A glutamate on a helix of acylphosphatase from Candidatus Beckwithbacteria bacterium faces a tyrosine, a phenylalanine and a leucine of the starting nanobody: an acidic side chain in largely nonpolar company.

Target sequence: MKKHLNITITGRVQGVGFRFFVKSLATKFNLSGFVKNQINGSVYLEIEGDTPNIEEFLVKIKQGPRNAKVQDFKIEEVKIKNFASFEILR

Starting nanobody (VHH): EVQLVESGGGLVQPGGSLRLSCTASGMISGFNAFGWYRQAPGNQRELAATIFGRSVPIYADSVKGRFTISRDKNTVYLQMNSLKPEDTAVYYCHLLDLGGGSELARYWGQGTQVTVSS

Co-folded model of the target and the binder:
């Protein structure tokens, strides 16, 4: 069953290659959506895909790239938007 | 090295309730997803409900509003209300643990039968 999650990630997550790390994992787990930095220093992403793939993605994303420190996730489930690919946004 | 011990399955009539529990033995050392998959005869195993970390539940659409997942340390519970014949399946406890390394560790229970029949 396909789901859509809106996710805000806090911590030391900007300026550390986090958006590229997110896109790499999303591609690996066949997830679509986007990721972007927010003005308040957090990273915001939306993902769509099968729940088992989302499960692996979320567990892996907690690790982050080398210089990141993921502190918390804020997650909201919303309706499917049918993204065609996964993109990094400005 | 984690073992999952399930309990709480059985036979109930439509509209009935069951509560499943699963306790993980051993050390869960990292960020994890802890919950339940189910497999009906002739079907693939599918997610029923899971908790990410200690606080974020995700449910299959088919069980939303009827099932509630909760967690107390190393034990996860699935409260199943308003059961339907379509909920008949083997329910497997599932733990996906990041651990201290870079590889995910995946654990399954032996499964517990839930049968909803009049």
């Amino acid at each position: 069953m396909k789901k859509h999650l809106n996710i805000t990630i806090t911590g030391r997550v900007q300026g550390v290659g986090f958006r590229f790390f997110v896109k790499s994992l999303a591609t690996k787990f066949n997830l679509s959506g986007f990721v972007k930095n927010q003005i308040n220093g957090s990273v915001y992403l939306e993902i769509e895909g099968d729940t088992p793939n989302i499960e692996e993605f979320l567990v892996k994303i907690k690790q982050g790239p080398r210089n990141a420190k993921v502190q918390d996730f804020k997650i909201e489930e919303v309706k499917i938007k049918n993204f065609a690919s996964f993109e990094i946004l400005r | 090295e984690v073992q999952l011990v399930e309990s709480g399955g059985g036979l109930v009539q439509p509209g009935g309730s069951l509560r499943l529990s699963c306790t993980a033995s051993g050390m869960i050392s990292g960020f994890n997803a802890f919950g339940w998959y189910r497999q009906a005869p002739g079907n693939q195993r599918e997610l029923a409900a899971t908790i990410f970390g200690r606080s974020v539940p995700i449910y299959a659409d088919s069980v939303k509003g009827r099932f509630t997942i909760s967690r107390d340390k190393n034990t996860v519970y699935l409260q199943m209300n308003s059961l339907k014949p379509e909920d008949t399946a083997v329910y497997y406890c599932h733990l996906l643990d990041l651990g201290g390394g870079s590889e995910l560790a995946r654990y399954w229970g032996q499964g517990t039968q839930v049968t909803v029949s009049s």

All structures and outcomes here are computed rather than measured, so read every effect on binding as a prediction. Numbering runs sequentially along each chain, with no antibody scheme, making that glutamate target E55. Every change is in the binder, and each mutant is built on and compared with the baseline, the best design so far.

## L98V

What happens when L98V shortens a CDR3 leucine that rests against target V59?

Prediction: The modelled interface improves, and this mutant becomes the baseline. V98 lies against target Q63 instead, while binder T50 comes to touch target E55. The smaller side chain may let the loop settle closer to the helix.

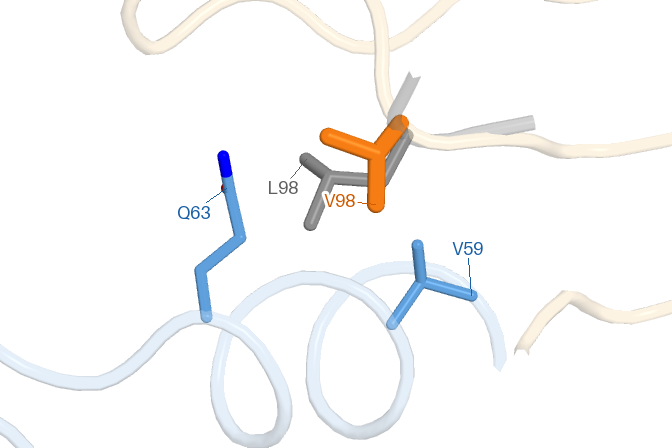
L98V beside target V59 and Q63, with the old side chain gray, the new one orange and target residues blue. Throughout, dashed lines are the polar contacts of just the one model drawn; the text counts only contacts that most of the models share.

## N32R/L104I/R106V

Binder N32 grazes target V59, L104 sits against target E56, V59 and K60, and R106 forms a salt bridge with that E56. What does N32R/L104I/R106V do?

Prediction: The modelled interaction gets much weaker. The mutant cannot be placed reliably, so its contacts are unknown. Valine cannot form the arginine's salt bridge, but any of the changes could be responsible.

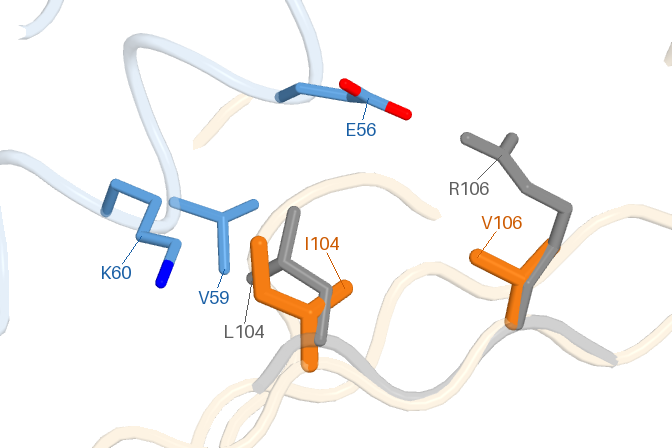
L104I and R106V laid onto the baseline's pose, near target E56, V59 and K60.

## P57T/I58L/E103Q

How does P57T/I58L/E103Q fare, when P57 has no steady partner, I58 leans on target K3 and E103 brushes target K60?

Prediction: The modelled interaction gets stronger, and all three changes join the baseline. Binder L58 still meets target K3, while T57 and Q103 make no lasting contact. Binder A33 leaves target E55, but L104 reaches target F29, and R106 adds a salt bridge to target E55 and a hydrogen bond to the backbone of target P52. The benefit may therefore be indirect.

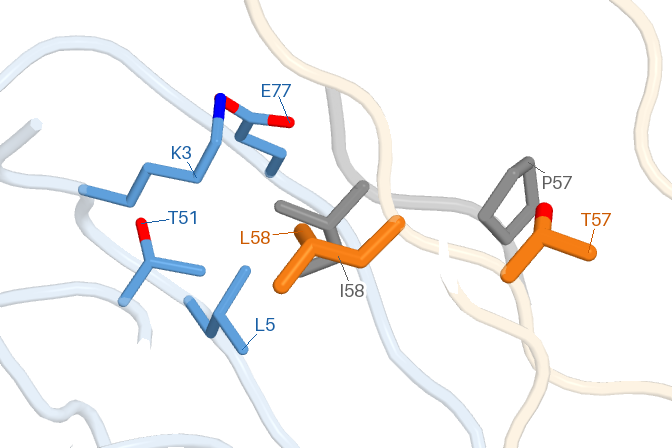
I58L and P57T with target K3, L5, T51 and E77.

## G100R/S102D

In CDR3, G100 has no steady contact, while S102 hydrogen-bonds to target Q63 and, through its backbone, to target K60. What comes of G100R/S102D?

Prediction: The modelled interface is about as good as before, and the baseline stays. D102 preserves serine's bonds and R100 finds no partner, so the new charges seem to add little.

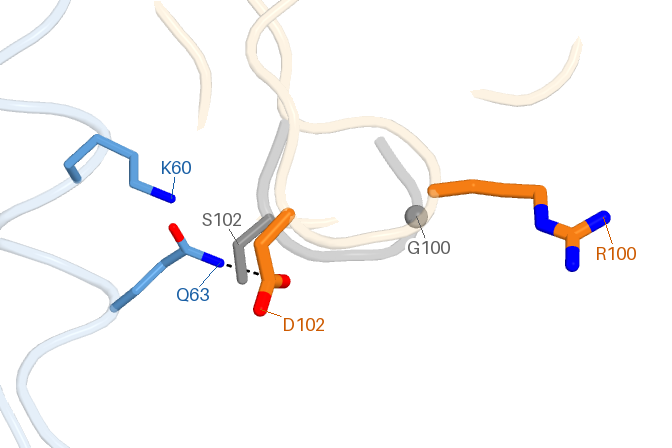
S102D and G100R with target K60 and Q63.

## G100R

What does G100R do alone, replacing that unengaged glycine?

Prediction: The modelled interaction is essentially unchanged, and the change is not kept. R100 again has no stable partner, which probably explains the indifference. Binder A33 meets target E55, while binder F52 leaves target V59.

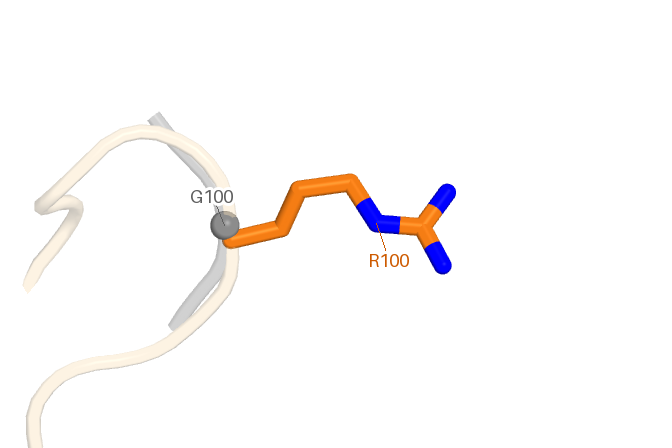
G100R, with no target residue close enough to draw.

## F31Q/Y59K

F31 in CDR1 nestles against target V59, K62 and F73, and the backbone of binder Y59 hydrogen-bonds to target K3. What follows from F31Q/Y59K?

Prediction: The modelled interface deteriorates. K59 retains the backbone bond, but Q31 touches only target Q63, and R106 loses its bond to target P52. A polar amide probably suits the nonpolar patch less than a ring does, though the changes are not separated.

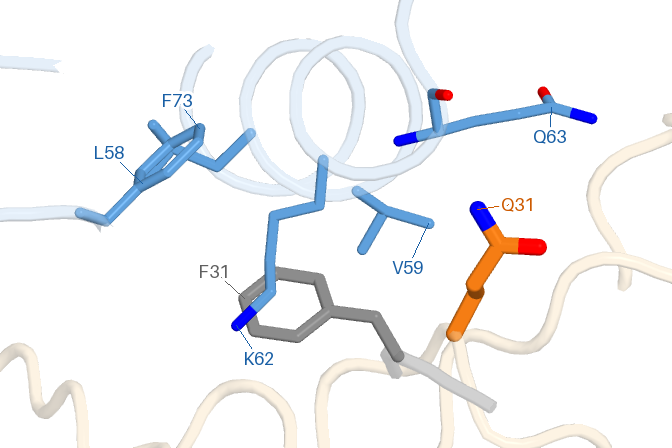
F31Q with target L58, V59, K62, Q63 and F73.

## S102Q/L104E

What is the effect of S102Q/L104E, given that S102 bonds to target K60 and Q63, and L104 lies against target F29, E56, V59 and K60?

Prediction: The modelled interaction gets weaker. Q102 extends to target F21 and the backbone of target G64. E104 forms a salt bridge with target K60, but gives up target F29 and V59 and sits near the like charge of target E56. R106 also loses its bonds to target P52 and E55. Repulsion and lost packing may outweigh the new polar contacts.

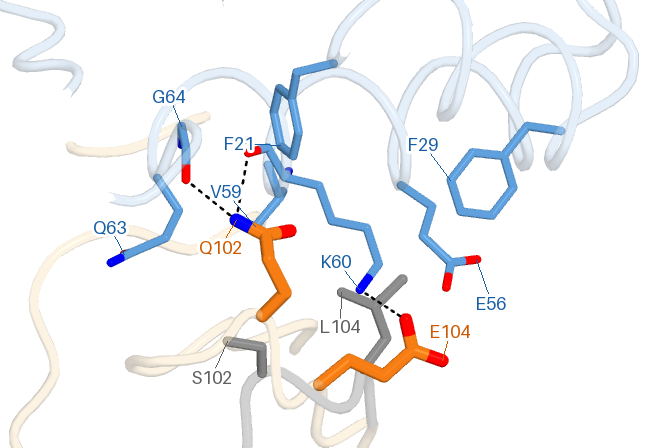
S102Q and L104E with target F21, F29, E56, V59, K60, Q63 and G64.

## L104Q

What if L104Q alone puts a neutral amide where leucine meets target F29, E56, V59 and K60?

Prediction: The modelled interface deteriorates sharply. Q104 hydrogen-bonds to the backbone of target E56 and keeps target V59 and K60, but loses target F29. Binder T50 and F52 also shed helix contacts. Both polar replacements abandon the target's ring, suggesting that leucine's nonpolar fit matters.

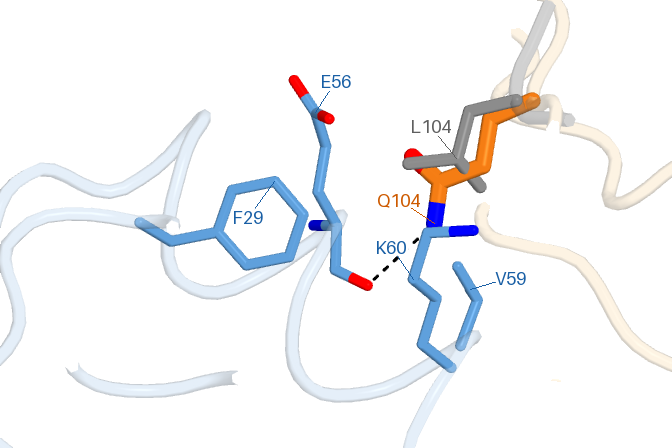
L104Q with target F29, E56, V59 and K60.

## F31M/S102N/R106V

Binder F31 touches target V59, K62 and F73, S102 bonds to target K60 and Q63, and R106 holds target P52, E55 and E56. Where does F31M/S102N/R106V lead?

Prediction: The modelled interaction gets far weaker. M31 keeps only target K62, N102 merely skims serine's partners, and V106 has no steady contact. L104 also leaves target F29. Removing a positive charge beside two glutamates is plausibly costly, but its share is unknown.

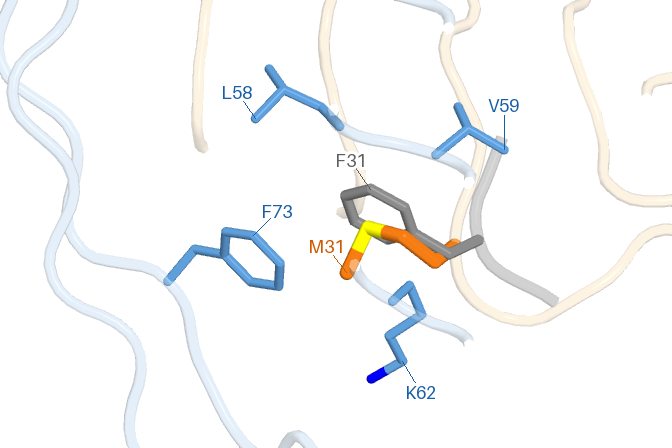
F31M with target L58, V59, K62 and F73.

## F31Y/L58Q/V98H

With binder F31 on target V59, K62 and F73, binder L58 on target K3, and V98 just reaching target V59 and Q63, what does F31Y/L58Q/V98H bring?

Prediction: The modelled interface deteriorates greatly, and no dependable pose emerges. Each change adds polarity at a nonpolar position, but there are no contacts to show which matters.

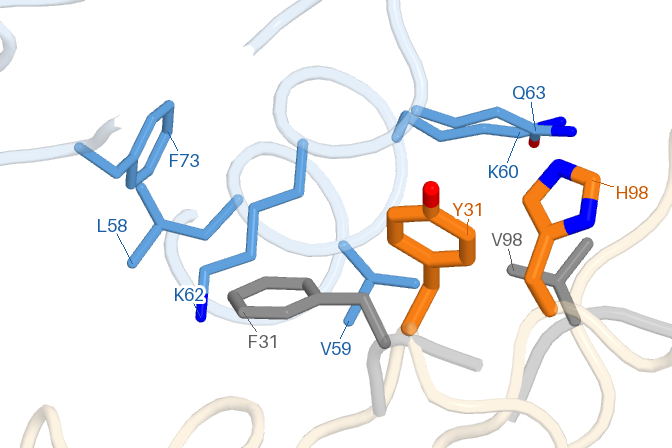
F31Y and V98H with target L58, V59, K60, K62, Q63 and F73.

## L96N/L104I

Binder L96 rests on target E55, E56 and V59, and L104 on target F29, E56, V59 and K60. How does the design respond to L96N/L104I?

Prediction: A much weaker modelled interaction results. N96 hydrogen-bonds to target E55 but loses leucine's packing, I104 misses target F29, and R106 lets go of target P52 and E55. The hydrogen bond seems a poor exchange for the fit of these leucines.

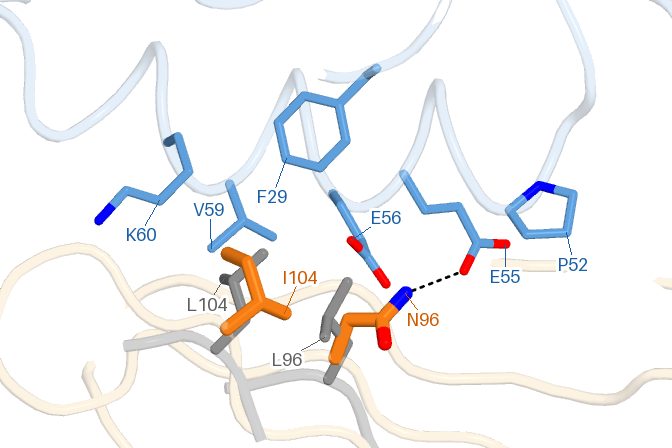
L104I and L96N with target F29, P52, E55, E56, V59 and K60.

## Y59P

What does Y59P do to a CDR2 position whose backbone hydrogen-bonds to target K3?

Prediction: The modelled interface deteriorates. The bond disappears and P59 only grazes target E77, while binder F52 leaves target V59 and L104 leaves target F29. Proline lacks an amide hydrogen and constrains the backbone, either of which could disturb pairing with the target strand.

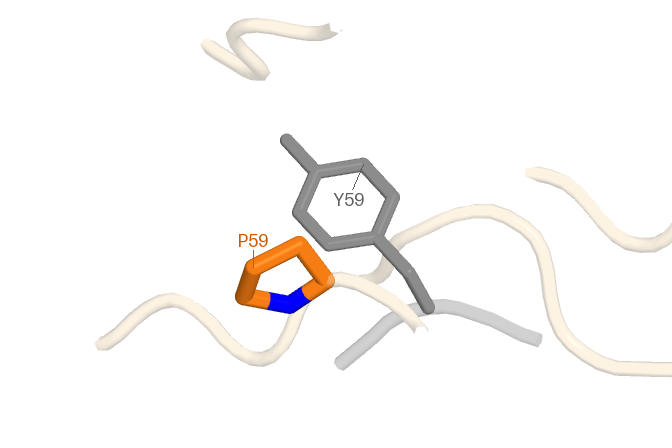
Y59P, with no target residue near enough to show.

## F52Y/Y59F/S102A

Binder F52 covers target E55, L58 and V59, Y59 bonds to target K3, and S102 to target K60 and Q63. What about F52Y/Y59F/S102A?

Prediction: The modelled interaction gets markedly weaker. Y52 gains a hydrogen bond to target E55 but loses target V59, F59 keeps the backbone bond, and A102 loses target Q63. L104 parts from target F29, and R106 from target P52 and E55. The added hydroxyl may shift the binder, though serine's missing hydroxyl could also contribute.

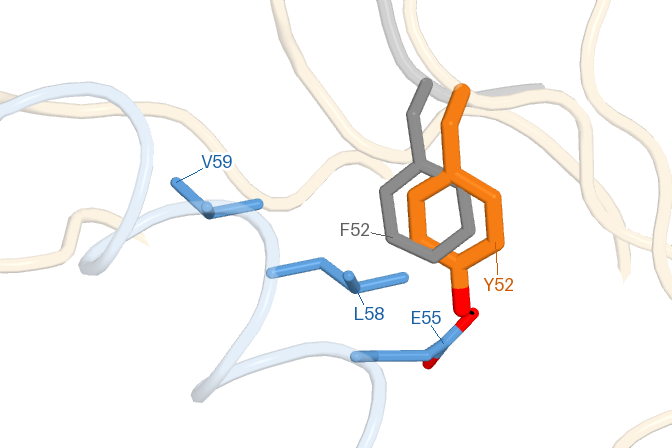
F52Y with target E55, L58 and V59.

## L96T/S102E

How does L96T/S102E compare, when L96 contacts target E55, E56 and V59, and S102 bonds to target K60 and Q63?

Prediction: Here the modelled interface deteriorates. T96 stays against both glutamates, but neither it nor binder F52 holds target V59, and E102 scarcely reaches serine's partners. Poorer coverage of the valine and lost hydrogen bonds are both plausible causes.

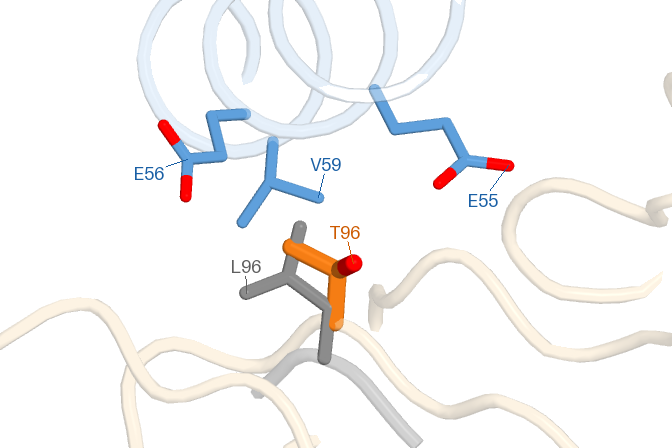
L96T with target E55, E56 and V59.

## L58M/Y59F

Binder L58 leans on target K3, to which the Y59 backbone also bonds. What results from L58M/Y59F?

Prediction: The modelled interaction holds about level, and the baseline stays. M58 adds target T51 and I54 with no net benefit, and binder F52 leaves target V59. F59 preserves the backbone bond, suggesting that tyrosine's hydroxyl is dispensable.

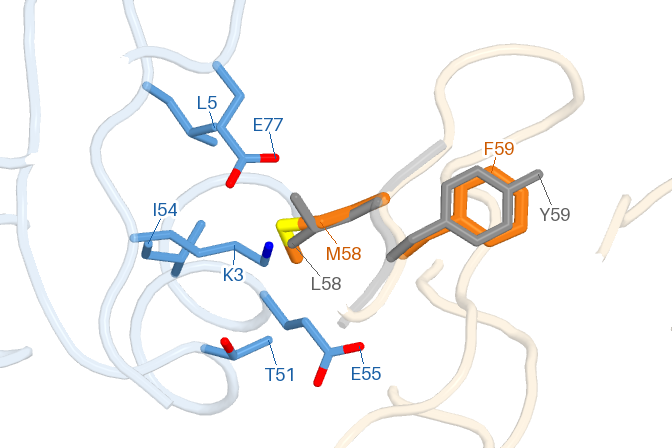
L58M and Y59F with target K3, L5, T51, I54, E55 and E77.

## V98G/G100R

Binder V98 lightly touches target V59 and Q63, and G100 has no steady partner. What happens with V98G/G100R?

Prediction: The modelled interface improves, and both changes enter the baseline. The CDR3 backbone now hydrogen-bonds from G98 to target K60 and Q63, from G99 to target Q63 and from G101 to target K60, while S102 loses its backbone bond. Binder V56 meets target F73. R100 hardly touches the target and made little difference alone, so the likelier cause is glycine letting the loop approach the helix, although the two may cooperate.

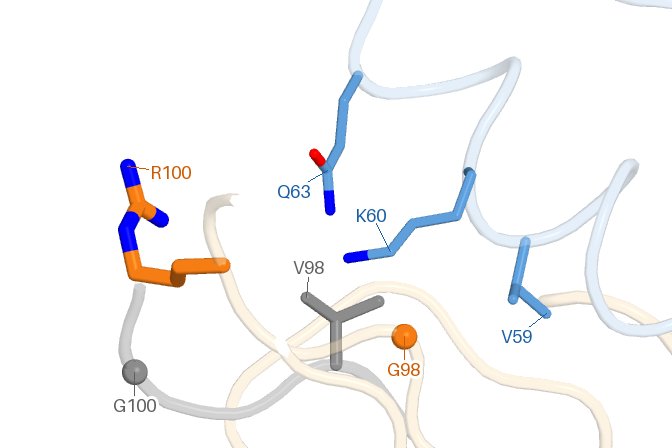
V98G and G100R with target V59, K60 and Q63.

## L96Y

What if L96Y places a ring where leucine meets target E55, E56 and V59?

Prediction: The modelled interaction gets far weaker. Y96 hydrogen-bonds to target K60 but loses target E55. The backbone bonds from G98 and G101 to that lysine vanish, as does binder V56's contact with target F73. The bulky ring probably displaces the loop.

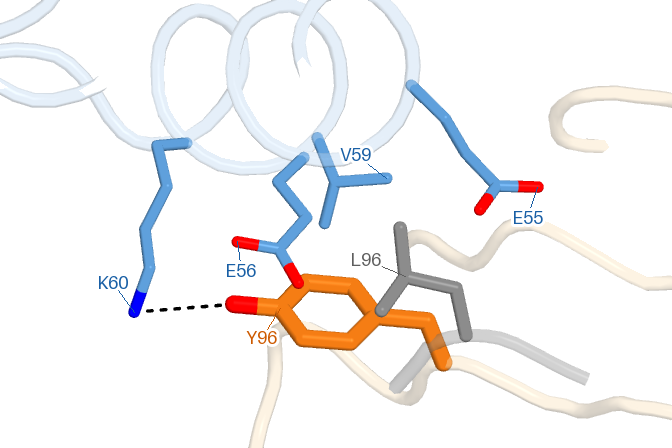
L96Y with target E55, E56, V59 and K60.

## A33E/T57F

Binder A33 skims target E55 and V59, and T57 brushes target I75. How does A33E/T57F fare?

Prediction: The modelled interface deteriorates severely. E33 presses its negative charge against target E55, and F57 finds no partner. Binder T50 loses its hydrogen bond to that glutamate, and binder L58 and D61 lose target K3. Repulsion is a likely cause, though A33E is not tested alone.

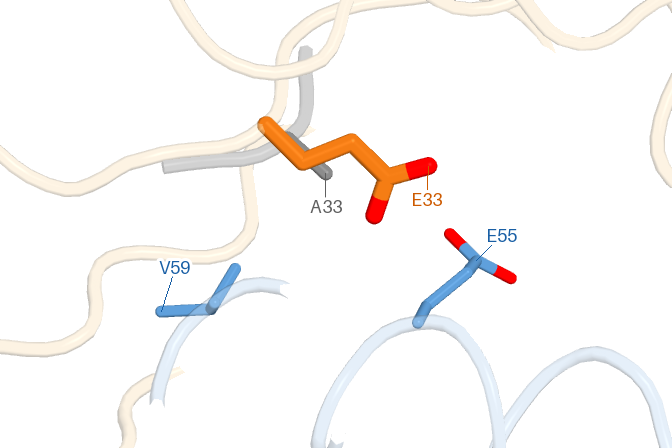
A33E with target E55 and V59.

## F52L/L58G/Y59F

Binder F52 lies over target E55, L58 and V59, while binder L58 and Y59 engage target K3. What comes of F52L/L58G/Y59F?

Prediction: The modelled interaction gets much weaker. L52 misses target V59, G58 and F59 barely reach the target, and the backbone bond to target K3 passes to T57. Framework residues Y37 and L47 lose target E55 and T51, respectively. Removing so much CDR2 bulk may let the binder slip.

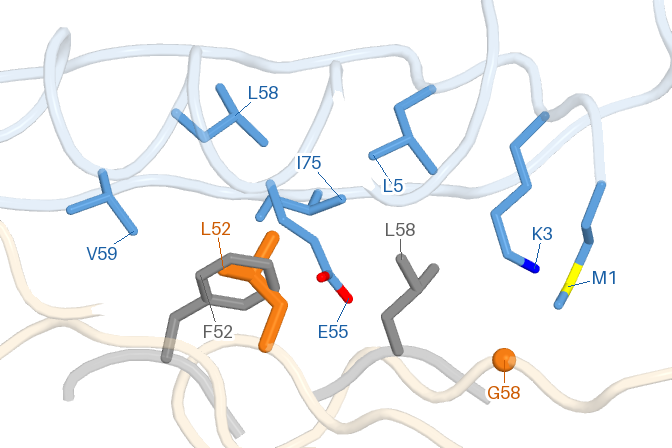
F52L and L58G with target M1, K3, L5, E55, L58, V59 and I75.

## The resulting design

The best design overall is the V98G/G100R mutant. It differs from the start by P57T/I58L/L98G/G100R/E103Q, and its confidently modelled interface is greatly improved.

Final sequence: EVQLVESGGGLVQPGGSLRLSCTASGMISGFNAFGWYRQAPGNQRELAATIFGRSVTLYADSVKGRFTISRDKNTVYLQMNSLKPEDTAVYYCHLLDGGRGSQLARYWGQGTQVTVSS

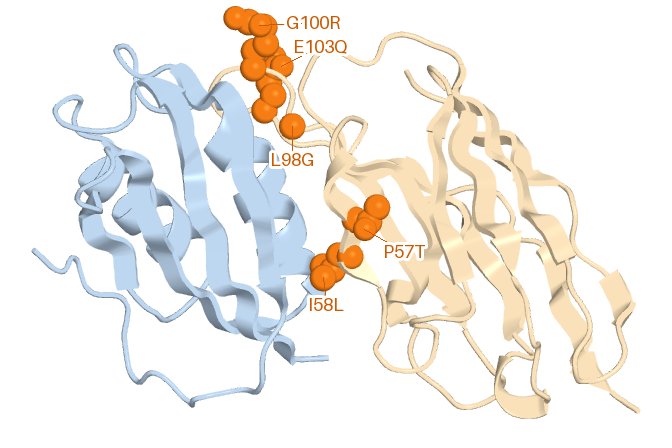
The final complex, with the target pale blue, the binder pale orange and side chains that differ from the start as orange spheres.

## What does this target want from a binder?

The predictions favor nonpolar side chains around target V59: phenylalanines at binder positions 31 and 52, and leucines at 96 and 104, the last reaching target F29. Target E55 takes hydrogen bonds from binder Y37 and T50, while R106 pairs with both it and target E56.

Elsewhere the models favor backbone contacts. Glycine at binder position 98 appears to bring CDR3 against target K60 and Q63. Target K3 bonds to the backbone at binder position 59, rests on leucine or methionine at 58 and pairs with binder D61.

The predictions argue against glutamine at binder position 104, tyrosine at 96 and proline at 59, each tested alone. Combined changes also caution against an acid at 33, small polar residues at 96, and replacing F31, F52 or R106. In these models, a new side-chain hydrogen bond does not make up for lost nonpolar packing along the helix.